The starting design was a nanobody (VHH) set against the bacterial copper resistance protein CopC, which it met with all three CDRs and part of its framework. All structures and binding outcomes here were predicted by computer, not measured.

Target sequence: MNTSNLLLKICSVTLLSGLLSIGNVSATDKPAIQFAPGKTSATVTGEIMGMDRDIYPIVAKAGQTMRVVAKNRYKLVLFHIQLPGAEGKYLPKAGEEDDANAWEGKLPVDGKYLIIVGAMRGKDSKYSLQVDIK

Starting design: EVQLVESGGGLVQPGGSLTLSCAASGFSIRDYDLAWYRQAPGKKRELVAGIYSYGPTAYMDSVKGRFTISRDNAKNSVYLQMNSLRAEDTAVYYCAASVIRNGKAIKYWGQGTLVTVSS

Backbone model:
Amino acid sequence: MNTSNLLLKICSVTLLSGLLSIGNVSATDKPAIQFAPGKTSATVTGEIMGMDRDIYPIVAKAGQTMRVVAKNRYKLVLFHIQLPGAEGKYLPKAGEEDDANAWEGKLPVDGKYLIIVGAMRGKDSKYSLQVDIK
Amino acid sequence: EVQLVESGGGLVQPGGSLTLSCAASGFSIRDYDLAWYRQAPGKKRELVAGIYSYGPTAYMDSVKGRFTISRDNAKNSVYLQMNSLRAEDTAVYYCAASVIRNGKAIKYWGQGTLVTVSS
């Protein structure tokens, strides 16, 4: 599916709907993290603007060990890791109050985990995110 | 229909105070990250203050100690108390609410309210 075509359709509808109280319904999601053939590690980069979140889906299986590291010059970038199919439920020590910038653990279930990246204090922050599964 | 409607902007002298309000309709703000952004002419929109849904606040450095964000879930509203206003605070101020839903970060914006700080 071409995301540029979807955005053009959304823009057309917005123009026809009028000028006041126009909601911005754009979503800021990222492609699922996938490893190159023969690799068990990937690194992605991004920038958190204000209080935005970057969301990285990753498919994994129960019993695998996952390691996640976010690097940022001022150590202001952190993440949460949400369990598959379970809004508001997070891996231990990777929840909303844990302020994780590094995490390693054994995965409890099969499915699509969400690595949710944000910045402390709402400060614009460039980062790299390295994910390993073995 | 989700709406955010700001009010409380206006003309104020340097050193003065204003309270901005943002009323939400079409959703409950309880589970949302809430923020005030601003945009001055010729500048990009920047975060002024925010409250994450799980509690912590964030402020840009130049407003710390002068501005306070607060939320009132019962009134479905978010506020920005602006004290000790300066000319550089002149901007259009926007309320924003964001949530993660179905694996996506979704953000809603208000229409903006103008704050002018001038002698």

Residues are numbered sequentially along each chain, not by an antibody scheme. The binder's Asp33, Tyr37, Leu47 and Tyr52 gathered around CopC Met51, with Asp33 also forming a salt bridge to CopC Arg53. In CDR3, Ile100 lay on the target's strand residues Ile55 and Ile116, and Lys107 paired with its Asp52.

## Variant 1: D33E+G50F+Y52A+Y54L

Binder Asp33 and Tyr52 had both contacted CopC Met51 and Arg53, while Gly50 had grazed Met51 and Tyr54 had rested on the target's His80 and Glu96. Predicted affinity fell sharply, and no reliable pose emerged. Removing the Tyr52 ring may have hollowed out the interface, though no single mutation could be blamed.

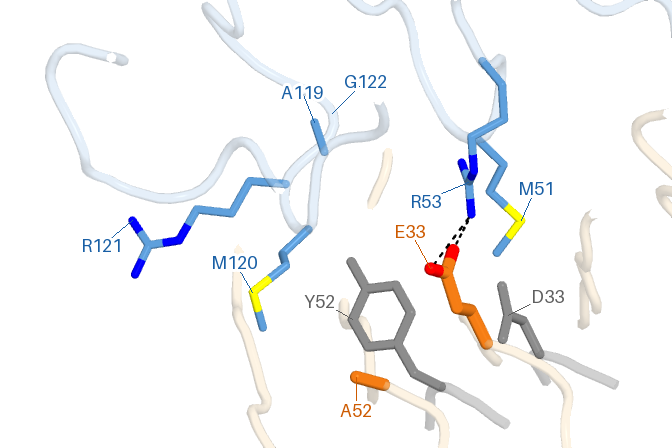
Y52A and D33E near CopC Met51, Arg53 and Ala119, with old side chains gray, new ones orange and target residues blue. Here and below, any dashes link polar atoms that lie close in one sampled model; the description keeps to bonds found in a majority of the models.

## Variant 2: Y59F+I100L

Binder Tyr59 had only brushed CopC Arg121, whereas Ile100 had sat on the target's Ile55 and Ile116. The modelled interaction became far weaker, leaving the binder's placement uncertain. Either the lost hydroxyl or leucine's different branching could have mattered, conservative as both changes looked.

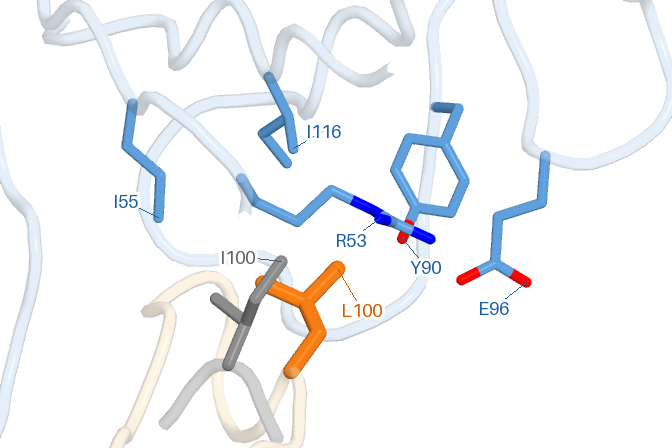
I100L beside CopC Arg53, Ile55 and Ile116.

## Variant 3: A58Q

The binder's Ala58 had rested against CopC Arg121. With glutamine there, predicted binding was reduced. Gln58 also reached the target's Met51 and hydrogen-bonded to its Gly122 backbone, and CDR3 gained contacts, but the pose shifted and binder Asp33 left Met51. The longer side chain may have displaced a better fit.

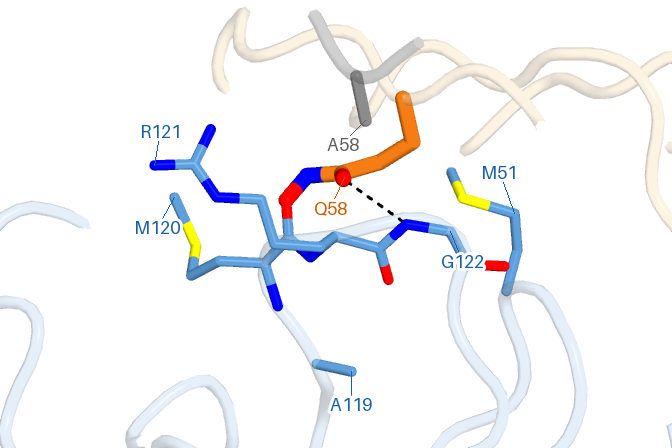
A58Q among CopC Met51, Arg121 and Gly122.

## Variant 4: Y52N

Binder Tyr52 had covered CopC Met51 and Arg53 and hydrogen-bonded to the Ala119 backbone. This variant was predicted to bind much more weakly and had no dependable pose. Asparagine was probably too short and polar to replace the ring's packing.

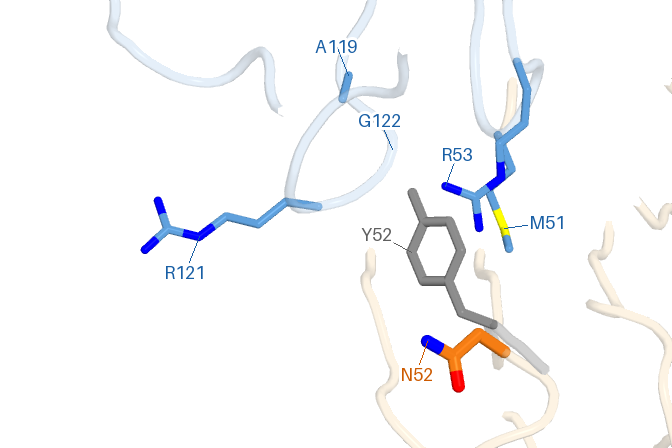
Y52N laid onto the parent's pose, near CopC Met51, Arg53 and Ala119.

## Variant 5: A105F

Ala105 in CDR3 had made only glancing contact with CopC Ser26, Thr28, Arg53 and Ile55. Predicted affinity rose, and this variant became the parent.

Phe105 lay against the target's Asp52 and Arg53 and made a backbone hydrogen bond with its Thr28. As the pose shifted, binder Tyr54 and Lys107 bonded to the backbones of CopC Glu96 and Ser26 respectively, and binder Tyr108 met CopC Val25. The ring likely filled space that alanine had left open, settling CDR3 along the target's strand.

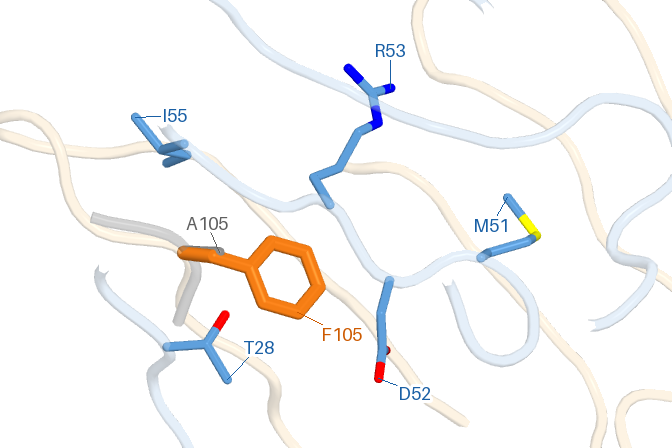
A105F beside CopC Thr28, Asp52 and Arg53.

## Variant 6: K107S+Y108S

Binder Lys107 had engaged CopC Asp52 and the Ser26 backbone, and Tyr108 had leaned on the target's Val25. The modelled interaction got weaker. Both serines merely skimmed CopC Leu20, and the shifted pose lacked the backbone bonds to its Asn24, Ser26 and Thr28. The larger side chains had probably helped hold that pairing in register.

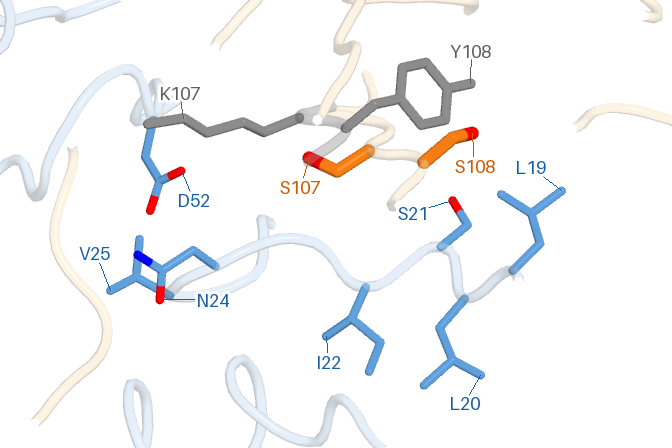
K107S and Y108S near CopC Leu20, Val25 and Asp52.

## Variant 7: G50Q+A58Y+K104E+Y108L

Binder Gly50 had lain lightly against CopC Met51, while Ala58, Lys104 and Tyr108 had contacted the target's Arg121, Asp29 and Val25 respectively. Predicted binding was greatly reduced, with no trustworthy pose. Crowding at the two small positions was one plausible cause, and turning the Asp29 salt bridge into a meeting of like charges was another.

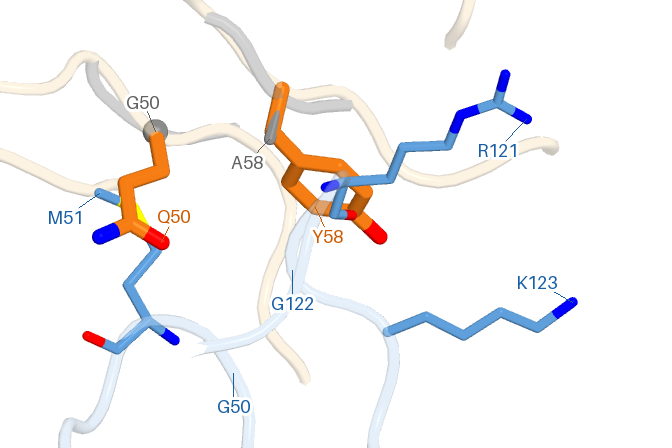
A58Y and G50Q laid onto the parent's pose, near CopC Met51, Arg121 and Gly122.

## Variant 8: Y52F+F105N

The binder's Tyr52 had touched CopC Met51, Arg53 and Ala119, and its Phe105 had touched CopC Thr28, Asp52 and Arg53. Predicted affinity fell. Lacking the hydroxyl, Phe52 kept only Met51, while Asn105 met the target's Ile55 and Arg53 backbone. Two new salt bridges elsewhere apparently could not offset the lost packing and backbone bonds.

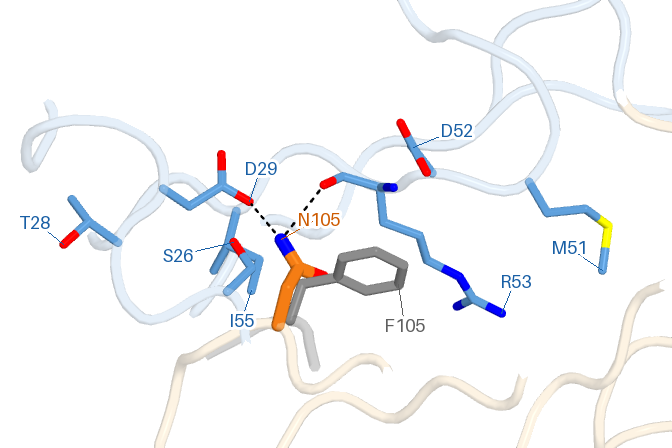
F105N near CopC Thr28, Arg53 and Ile55.

## Variant 9: F105L

Leucine replaced the binder ring that had lain on CopC Asp52 and Arg53. The variant was predicted to bind more weakly. Leu105 still reached both, but lost the backbone bond to CopC Thr28, and binder Ile100 came off Arg53. This suggested that the ring's size or flatness mattered beyond its hydrophobicity.

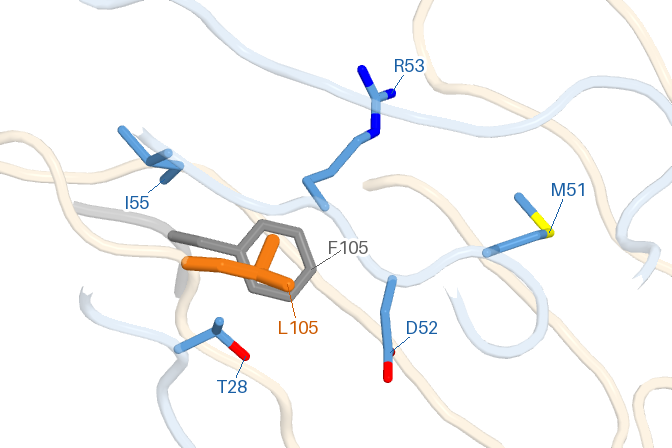
F105L beside CopC Thr28, Asp52 and Arg53.

## Variant 10: Y54K+N102G+K104R+F105L

Binder Tyr54, Asn102 and Phe105 had hydrogen-bonded to CopC Glu96, Glu87 and Thr28 respectively, and Lys104 had paired with the target's Asp29. The modelled interaction weakened greatly. Gly102 kept its backbone bond, but the other three made only faint contact, and neither Lys54 nor Arg104 formed a salt bridge. These losses may have compounded the cost of F105L.

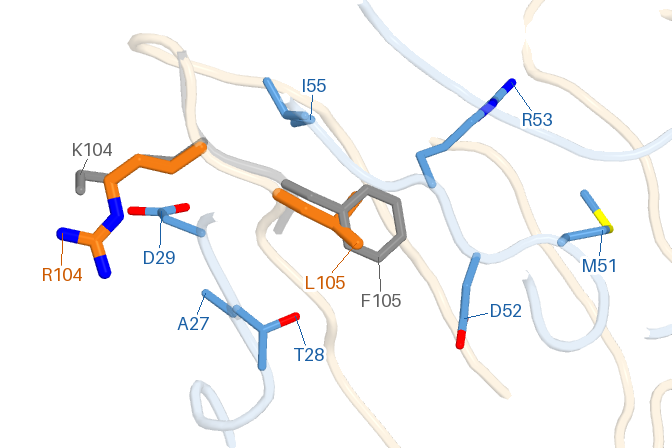
F105L and K104R near CopC Asp29, Arg53 and Ile55.

## Variant 11: P56R+T57L

Neither Pro56 nor Thr57 in CDR2 had been in steady contact with CopC. Predicted binding improved, and both mutations joined A105F in the parent.

Arg56 formed a salt bridge with CopC Asp99, and binder Asp61 gained one with CopC Lys123, although binder Tyr54 lost its hydrogen bond. Leu57 found no lasting partner. Charge pairing with the target's acidic loop seemed the likeliest explanation, but the two mutations were not tested separately.

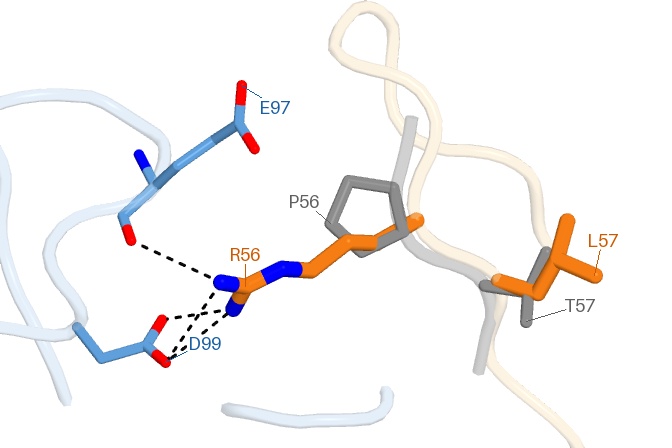
P56R and T57L with CopC Glu97 and Asp99.

## Variant 12: A58D+G103V

Binder Ala58 had sat against CopC Arg121, and Gly103 had grazed the target's Ile55 and Leu114. Predicted affinity dropped steeply, and the binder could not be placed with confidence. Aspartate may have fitted poorly despite the nearby arginine, or branched valine may have strained the CDR3 turn.

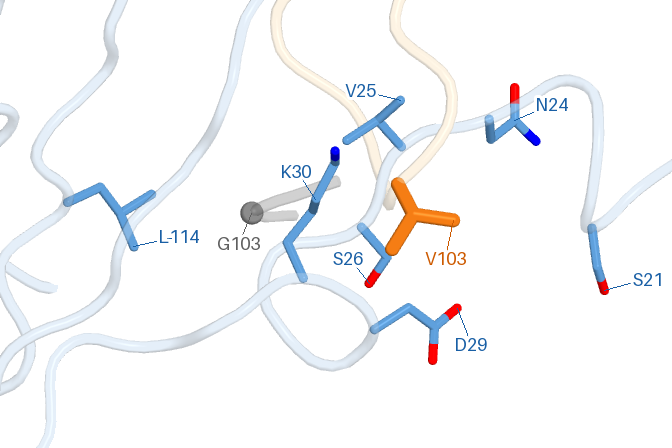
G103V laid onto the parent's pose, near CopC Ser26, Asp29 and Leu114.

## Variant 13: Y54L

In this parent, Tyr54 had rested on CopC Glu96 and Glu97. Predicted binding was essentially unchanged, and the mutation was not kept. Leu54 covered the same pair, suggesting that an aromatic ring was unnecessary here. Binder Tyr52 lost its bond to CopC Ala119 without evident net cost.

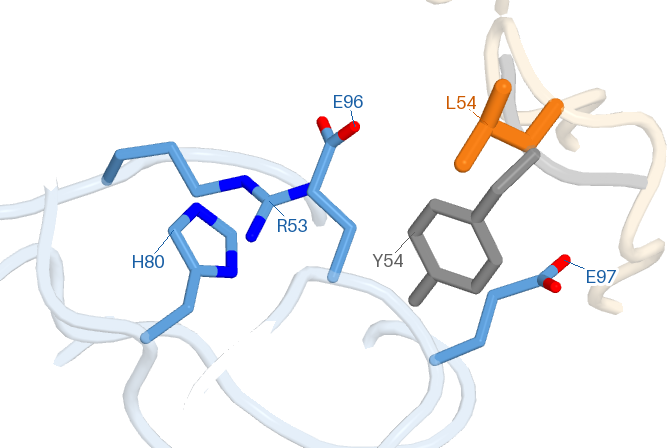
Y54L beside CopC Glu96 and Glu97.

## Variant 14: Y54F+R56S+N102G+F105I

The binder's Tyr54 and Arg56 had engaged CopC's acidic loop, its Asn102 backbone had bonded to CopC Glu87, and its Phe105 had covered CopC Asp52 and Arg53. The variant was predicted to bind far more weakly. Phe54 and Gly102 stayed in contact, but Ser56 lost the bridge to the target's Asp99, and Ile105 traded Asp52 for CopC Ile55. Those last two changes were the likeliest causes.

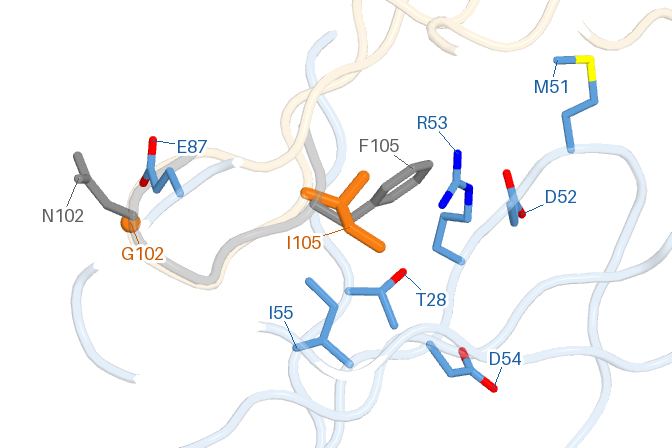
F105I and N102G near CopC Arg53, Ile55 and Glu87.

## Variant 15: S53K+Y54L+I100V+N102G

Binder Ser53 had scarcely reached CopC Glu96, and Tyr54 had lain on that residue and Glu97. In CDR3, Ile100 had covered the target's Arg53, Ile55 and Ile116, and Asn102 had bonded to its Glu87. The modelled interaction got stronger, and all four mutations were carried forward.

Lys53 formed a salt bridge with CopC Glu96, while the other three kept their predecessors' contacts. Elsewhere, binder Tyr108 gained CopC Asn24, binder Tyr37 lost its bond to CopC Met51, and binder Lys64 no longer sat near the like-charged CopC Arg121. The new bridge was a plausible contributor, though never isolated.

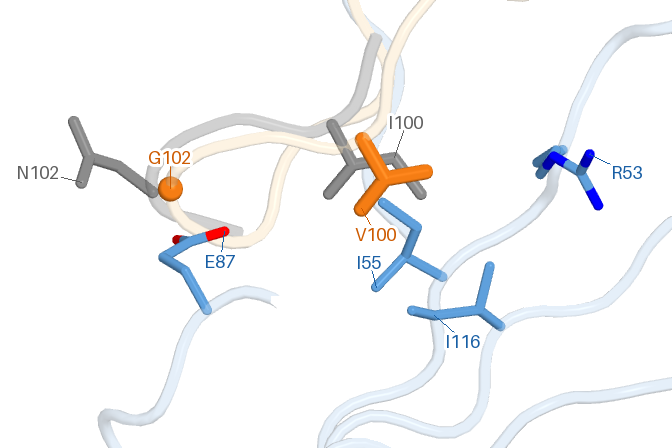
I100V and N102G near CopC Ile55, Glu87 and Ile116.

## Variant 16: V100L+K107Q

Binder Val100 had rested on CopC Arg53, Ile55 and Ile116, and Lys107 had formed a salt bridge with the target's Asp52. Predicted binding was reduced. Leu100 lost Arg53, and Gln107 kept its backbone pairing but offered Asp52 only a neutral hydrogen bond. Either change could have outweighed the restored bond between binder Tyr37 and CopC Met51.

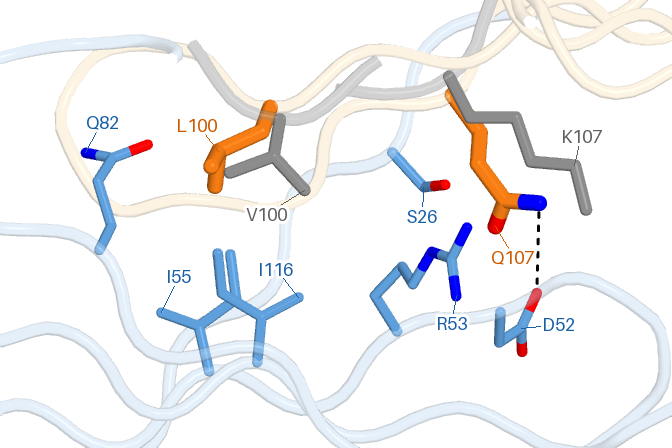
V100L and K107Q near CopC Asp52, Ile55 and Ile116.

## Variant 17: V100I+G103E

The parent's Val100 had covered CopC Arg53, Ile55 and Ile116, while its Gly103 had brushed CopC Asp29, Ile55, Glu87 and Leu114. Predicted affinity held about level, and the parent was retained. Ile100 matched valine's contacts, and Glu103 lay on the target's Pro57 and Leu114 and formed a salt bridge with its Lys112. The contacts did not explain the lack of gain.

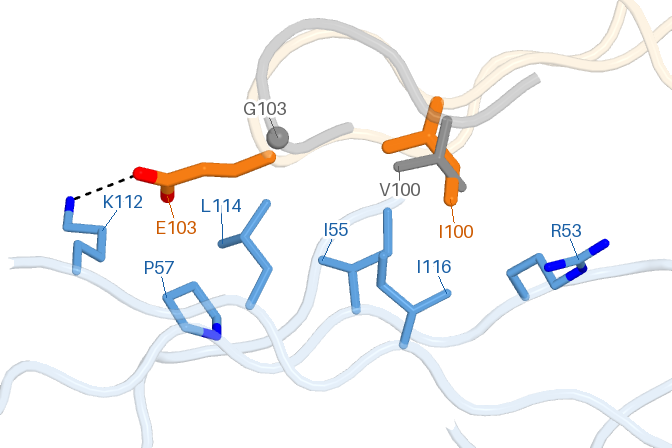
V100I and G103E near CopC Ile55, Lys112, Leu114 and Ile116.

## The final design and what CopC favored

The best design was variant 15, carrying S53K+Y54L+P56R+T57L+I100V+N102G+A105F. It was predicted to bind far more tightly than the start, with a confidently modelled interface.

Final design: EVQLVESGGGLVQPGGSLTLSCAASGFSIRDYDLAWYRQAPGKKRELVAGIYKLGRLAYMDSVKGRFTISRDNAKNSVYLQMNSLRAEDTAVYYCAASVVRGGKFIKYWGQGTLVTVSS

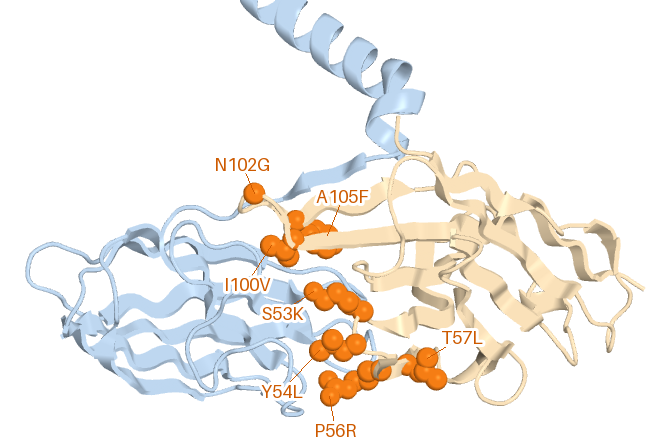
The whole final complex, with CopC pale blue, the binder pale orange and side chains that differ from the start as orange spheres.

The predictions favored two aromatic anchors on the binder: Tyr52 against CopC Met51, and Phe105 against CopC Asp52 and Arg53. Valine or isoleucine, both branched near the backbone, suited binder position 100 over the target's Ile55 and Ile116. The backbones of binder residues 105, 107 and 109 paired with CopC Thr28, Ser26 and Asn24, with binder Tyr108 covering CopC Val25.

Around this core, they favored complementary charges. Binder Lys53, Arg56, Lys104 and Lys107 met CopC Glu96, Asp99, Asp29 and Asp52 respectively, while binder Asp33 and Asp61 met CopC Arg53 and Lys123. Binder position 54 accepted leucine, and position 102, which bonded through its backbone, accepted glycine.

The predictions disfavored asparagine at binder position 52, glutamine at 58 and leucine at 105. Combined mutations also argued, less directly, against enlarging binder Gly50, placing leucine at 100, or removing the positive charges at 56, 104 and 107. Added contacts did not always raise predicted affinity, so they were a poor guide on their own.